Student: Which surface of the target does this nanobody cover? The target is the ubiquitin-like-conjugating enzyme ATG10 from Agaricales.

Target sequence: MLSRSDFVLACRAFARRHPHWSWADGHRTGYGYLTRTSTHVFKIPQYPSTMLELEGEDEVGLETDDPASAHPAPAPLTVQEFIVYSASFSVPAFYFTIHDTNGTPLSLNEILQTSLFKMELPGGSEATSFALSFPSLSFPVLSQGEHPTLGTPCWYFHPCETDAAVGEFLAEVEQSDWNEETRHLRWMELWLMIVGAVVNL

Starting nanobody: QVQLVESGGGLVQAGGSLRLSCAASGSITSAIAMGWYRQAPGKQRELVAAILTDDSPEYADSVKGRFTISRDNAKNTVYLQMNSLKPGDTAVYYCNLLIVRNFRLKRYWGQGTQVTVSS

Structure prediction before any mutation:
């Protein structure tokens, strides 16, 4: 378990070490969060089905085999990422928004097809418009909600299992020469390694 | 499923060196750590060394400065170089792969390789 004050200390140490992440103070002292912008793509490129096999395609495959003149690069998806304290679970939680080049938010089914999402879906998984559920978990693994500080629409990964995983991992790798700042920094880094099994960070 | 195969154990005189290898049969890209544990007769299994996804090594205090962990991602293999071996290092050494599944840790273990350090 992590207190809100320990979260703030950990995040400030983390942002100094990891400059692609920025600390935002929020509206109130202690209610800040980490943020960054990233770029992702759909995993399976969206090509027009224009390869005309009916006209000499069997004798001439020149265009289909030339990587230099291959398909256009996939259009970028803009992701806003947030690490926010969850008071309900006393751990950080990963929130994000994701939009195409037109500023249109992606649906859940589209999110699952992006380079942001790394998980293999277990058999029996269910996706609604608002949540992804696994049969082995009592909570949705990915849900639509609101940013806890900003109040804006976001997606988030349910954080409830992460505390036990970080605690177990930290207890095994903790070094006797760590000071408290190093321990806070390493706690956040280990937490992100666990989230990084699900989210491509 | 990932299978882990250890090699490089054996008998060595005190002060000597051994190099352990652990080859994974499947992809290790989802692993957050790979490492080595040991278990001496009548004792609990203990961490020896681990290498994390950020390539940072972590060592038990009893082996710092003597043991070095490294990995070769192209071969899906982790190595443990053991120098200045002592009789107290005698144990079965197990390779371990740590992955995250459903935000929980899952461990895969090798069968172990015996290291015996004679006085």
């Amino acid at each position: 378990m992590l207190s809100r004050s320990d979260f703030v200390l950990a995040c400030r140490a983390f942002a100094r070490r990891h400059p692609h992440w920025s600390w935002a103070d929020g509206h109130r002292t202690g209610y800040g969060y980490l943020t960054r912008t990233s770029t992702h793509v759909f995993k399976i490129p969206q090509y027009p089905s224009t390869m005309l096999e009916l006209e000499g395609e069997d004798e001439v495959g020149l265009e289909t085999d030339d990587p230099a003149s291959a398909h256009p690069a996939p259009a970028p998806l803009t992701v806003q990422e947030f690490i926010v304290y969850s008071a309900s679970f006393s751990v950080p939680a990963f929130y994000f928004t994701i939009h195409d080049t037109n500023g249109t938010p992606l649906s859940l089914n589209e999110i699952l097809q992006t380079s942001l999402f790394k998980m293999e879906l277990p058999g029996g998984s269910e996706a609604t418009s608002f949540a992804l559920s696994f049969p082995s978990l009592s909570f949705p693994v990915l849900s639509q909600g609101e940013h806890p500080t900003l109040g804006t629409p976001c997606w988030y990964f349910h954080p409830c299992e992460t505390d036990a995983a970080v605690g177990e991992f930290l207890a095994e790798v903790e070094q006797s020469d760590w000071n408290e700042e190093t321990r806070h920094l390493r706690w956040m880094e280990l937490w992100l390694m666990i989230v990084g099994a699900v989210v491509n960070l | 499923q990932v299978q882990l195969v250890e090699s490089g154990g054996g008998l060595v005189q005190a002060g000597g060196s051994l190099r352990l290898s652990c080859a994974a049969s499947g992809s290790i890209t989802s692993a957050i750590a790979m490492g080595w544990y040991r278990q001496a007769p009548g004792k609990q299994r203990e961490l020896v060394a681990a290498i994390l996804t950020d390539d940072s090594p972590e060592y038990a205090d009893s082996v710092k400065g003597r043991f070095t962990i490294s990995r070769d991602n192209a071969k899906n293999t982790v190595y443990l170089q053991m120098n200045s071996l002592k009789p107290g290092d005698t144990a079965v050494y197990y390779c371990n792969l740590l992955i995250v599944r459903n935000f929980r840790l899952k461990r895969y273990w090798g069968q172990g390789t015996q290291v015996t350090v004679s006085s």

Tutor: It covers a largely hydrophobic helical face around the target's F169 and M193, bordered by the charged E172 and R186, and its CDR3 reaches toward neighbouring loops. Numbering is sequential along each chain, with no antibody scheme. All structures and outcomes here are computed predictions, untested by experiment.

Student: What does the first step, L52V in the binder's CDR2, do?

Tutor: It gives a poorer predicted binder. L52 lies against the target's F169 and M193, whereas valine keeps F169 but trades M193 for L190. Binder residues D54 and S56 also lose their bonds to the target's R186, so the shorter side chain may shift the loop.

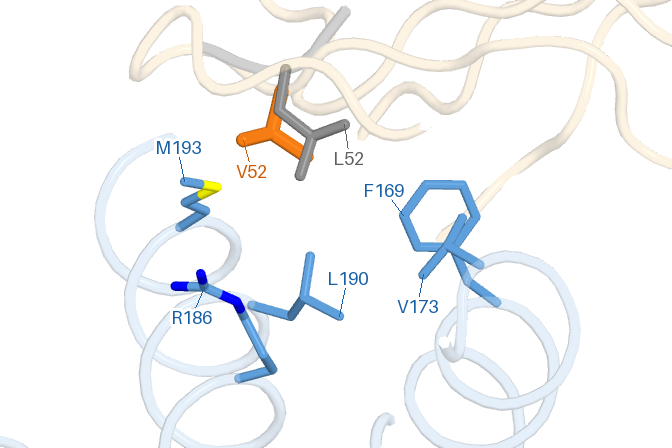
L52V near the target's F169, M193 and R186, with the old side chain gray, the new one orange and target residues blue. Each close-up shows one of several predicted models, with close polar atoms joined by dashes; the text counts only contacts that most of the models share.

Student: Back on the starting design, what about L52I+V100A?

Tutor: The modelled interaction gets weaker. I52 meets the target's F169, V173 and L190 but misses M193, and the S56 hydrogen bond goes again. In CDR3, alanine keeps the target's I194 but gives up A197. Either swap could be responsible.

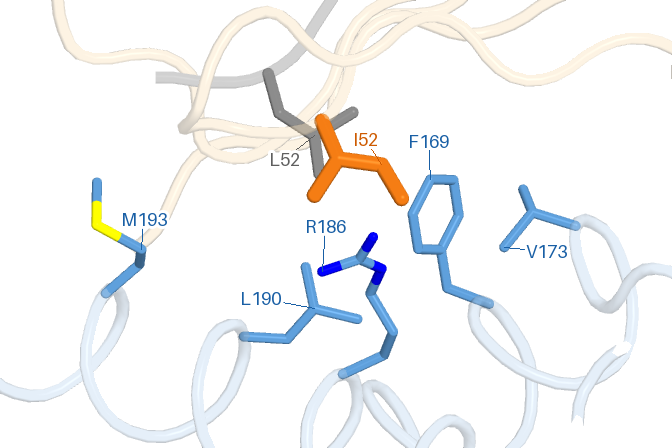
L52I with the target's F169, V173, R186, L190 and M193.

Student: And E58D, in CDR2?

Tutor: That is predicted to be deleterious. Both acids touch the target's V173 and form a salt bridge with its R186, so the contacts don't explain the difference.

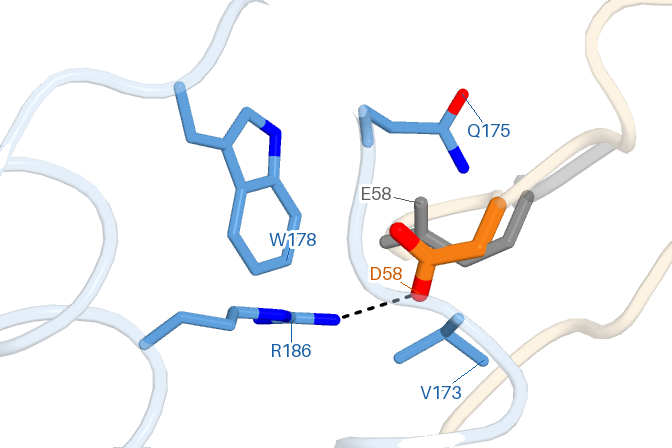
E58D beside the target's V173, Q175, W178 and R186.

Student: How does N102D+L105P fare in CDR3?

Tutor: It is a better predicted binder and becomes the best design so far. Position 102 only grazes the target's loops, before and after. Proline keeps leucine's contact with the target's A165 and drops E168. Elsewhere, the binder's I32 moves from F169 to I194, A50 and T53 gain contacts, and D54 loses its salt bridge. Proline may stiffen CDR3 usefully, but the two swaps aren't separated.

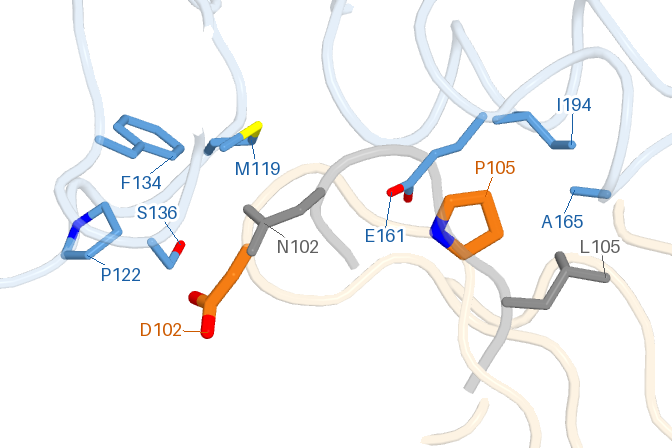
N102D+L105P with target residues including P122, F134 and A165.

Student: With those carried forward, what does I32E do in CDR1?

Tutor: The modelled interaction becomes much weaker. I32 rests against the target's M193 and I194, while glutamate merely brushes F169. A charge probably suits this greasy patch badly, and new contacts from CDR3 to the target's E168 don't compensate.

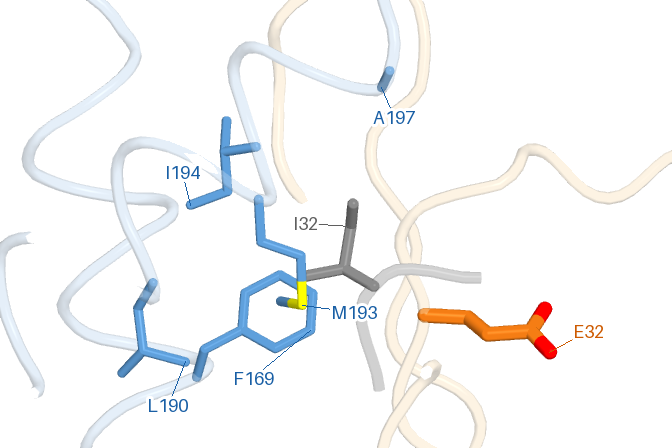
I32E near the target's F169, M193 and I194.

Student: What about D55G in CDR2?

Tutor: It is predicted to be neutral. Neither residue makes a lasting contact with the target, which probably explains the tolerance. The best design so far keeps D55.

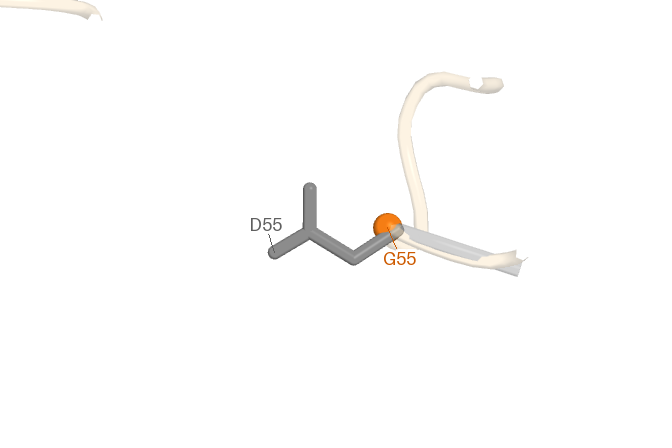
D55G, with no target residue near enough to be drawn.

Student: And V100M?

Tutor: Predicted binding is about the same, so valine stays. It touches the target's A197, and the longer methionine adds M119, I194 and V198. However, the binder's L98 loses F169, and its F103 loses L137 and F139. The gains and losses may cancel.

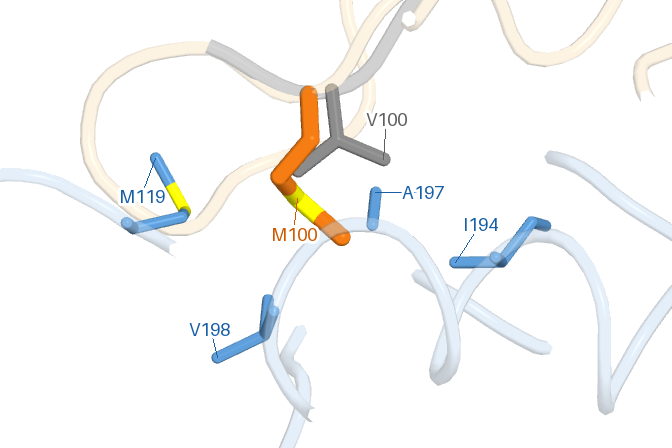
V100M among the target's M119, I194, A197 and V198.

Student: What happens with F103L, also in CDR3?

Tutor: It makes a far poorer predicted binder, with no reliable placement on the target. F103 sits in a pocket lined by target residues including M119, F134, L137, F139, V141, F157 and V198. Leucine is hydrophobic too, so the pocket seems to need the size or flat shape of the ring.

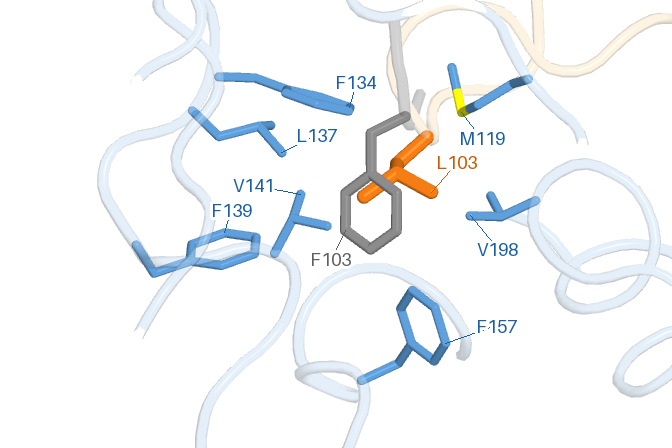
F103L with target residues including F134, F139, F157 and V198.

Student: How about L98D+D102S+R104G?

Tutor: This step is predicted to be strongly deleterious, and the binder's position becomes uncertain. L98 had touched the target's F169. R104 had a salt bridge to its E161, a hydrogen bond to the S136 backbone and contact with L137, while D102 was peripheral. Putting a charge beside F169 and removing the arginine are both plausible causes.

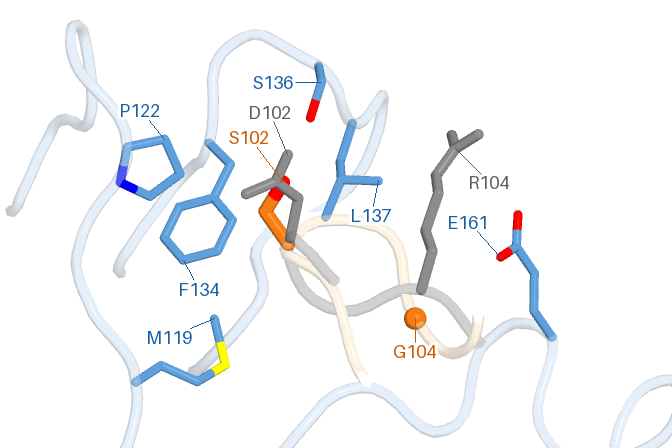
R104G and D102S, laid onto the earlier design's pose, near the target's S136, L137 and E161.

Student: What does D54N+L98V give?

Tutor: A much weaker modelled interaction. D54 had touched the target's M193 and L98 its F169, but neither replacement holds a steady contact. The binder's F103 also loses part of its pocket. Valine may be too short, though the asparagine could matter as well.

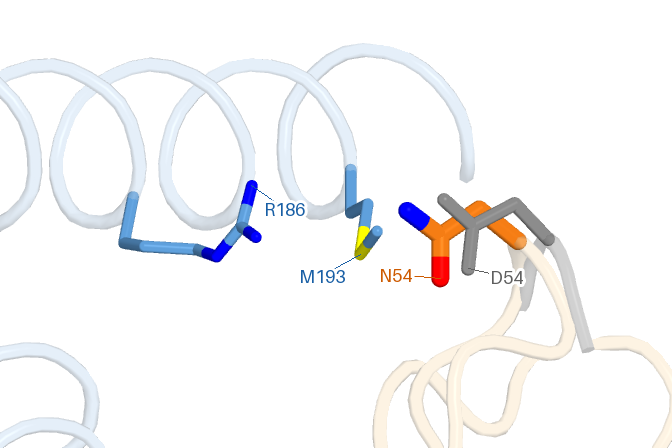
D54N with the target's R186 and M193.

Student: And L52Q+E58D+D102A?

Tutor: The result is a far poorer predicted binder that finds no dependable pose. Glutamine puts a polar group where leucine met the target's F169 and M193, E58D shortens the acid facing R186, and D102A alters a marginal contact. E58D was already unfavorable alone, so glutamine can't take all the blame.

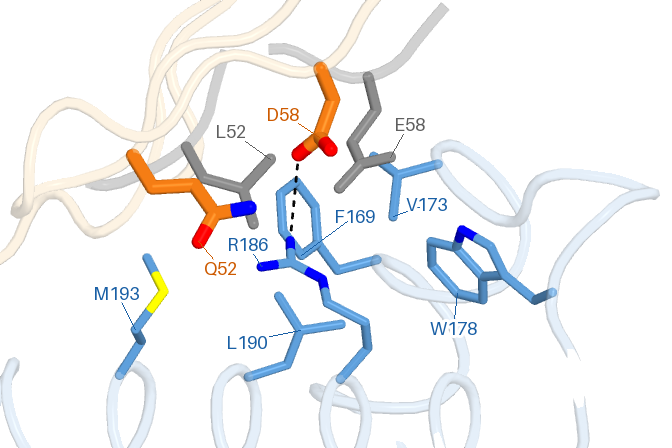
L52Q and E58D near the target's F169, V173, R186 and M193.

Student: What about L98F in CDR3?

Tutor: The modelled interaction gets stronger, making this the best design so far. Leucine touched the target's F169, and phenylalanine reaches A165 and I194 as well. The binder's D54 regains its salt bridge to R186, although A50 loses F169. The ring probably fills the hydrophobic space between the helices more fully.

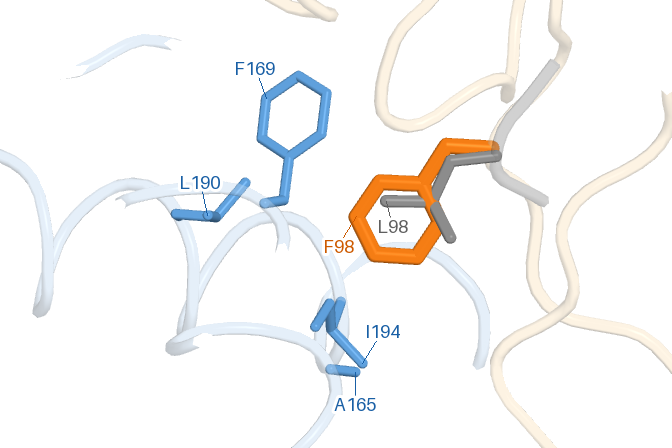
L98F among the target's A165, F169, L190 and I194.

Student: Keeping F98, what does L52W do?

Tutor: It is predicted to be deleterious. Tryptophan retains the target's F169 and M193 and adds V173 and L190. Yet the binder's D54 and S56 lose their bonds to R186, and D54 leaves M193. The bulky ring may push its neighbours out of place.

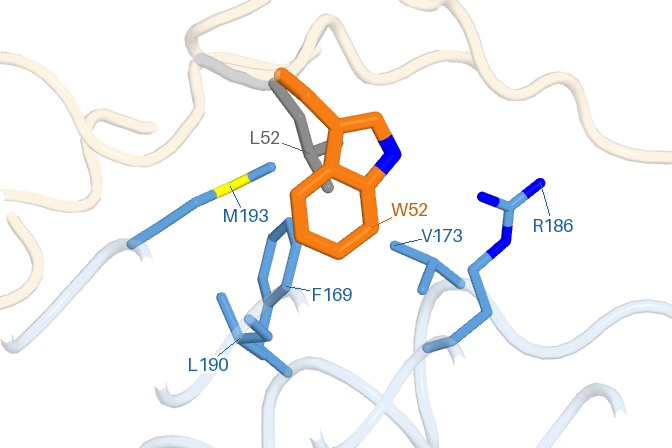
L52W with the target's F169, V173, R186, L190 and M193.

Student: And L52D?

Tutor: Predicted binding is far weaker, with no trustworthy arrangement of the complex. Aspartate replaces leucine's nonpolar contact with the target's F169 and M193, and burying a charge there is probably costly.

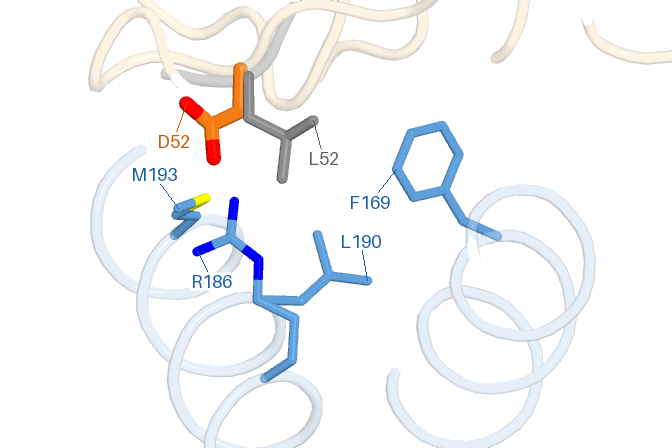
L52D, laid onto the earlier design's pose, near the target's F169, R186, L190 and M193.

Student: How does T53A+S56T+P57I fare in CDR2?

Tutor: It is predicted to be beneficial and is kept. Position 53 touches the target's M193 before and after. T56 leans against R186 instead of hydrogen bonding to it, and position 57 stays clear of the target. The binder's E58 loses its salt bridge. These contacts don't explain the gain, and no single swap can be credited.

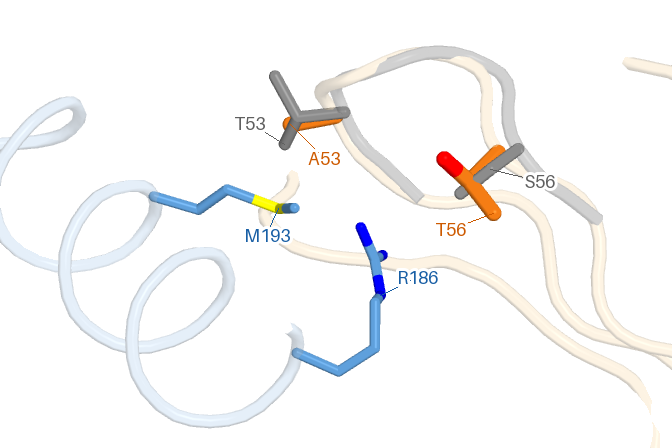
T53A and S56T beside the target's R186 and M193.

Student: Which design is best overall?

Tutor: That last one, a far better predicted binder than the start, with a confidently modelled interface. It carries T53A+S56T+P57I+L98F+N102D+L105P.

Final nanobody: QVQLVESGGGLVQAGGSLRLSCAASGSITSAIAMGWYRQAPGKQRELVAAILADDTIEYADSVKGRFTISRDNAKNTVYLQMNSLKPGDTAVYYCNLFIVRDFRPKRYWGQGTQVTVSS

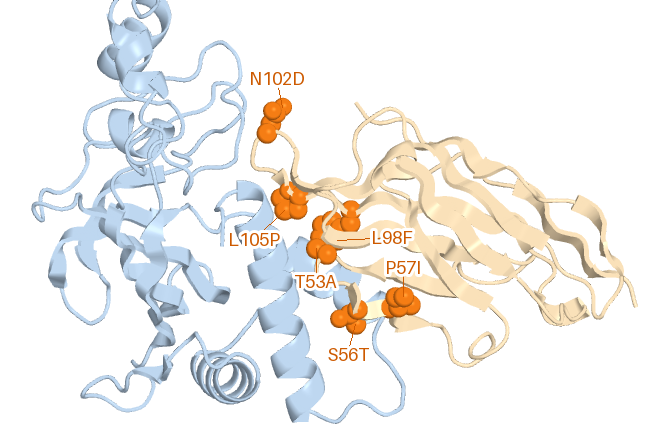
The final complex, with the target pale blue, the binder pale orange and side chains that differ from the start as orange spheres.

Student: So what does this target want from a binder?

Tutor: The predictions favor a well-fitted hydrophobic core. That means phenylalanine at binder position 103 for the pocket, phenylalanine at 98 against the target's A165, F169 and I194, leucine at 52 against F169 and M193, and isoleucine at 32 against M193 and I194.

Around that core, the favored design pairs the binder's D54 with R186, R104 with E161, and Y37 and R107 with E172, though no swap tests these individually. Glutamate is preferred over aspartate at 58, while 55 tolerates glycine and 100 methionine.

The predictions argue against acids at 32 or 52, a smaller residue at 103, and trading L52 for either a shorter or a bulkier side chain. Extra contacts alone are no guide, since they can come at the expense of neighbouring ones.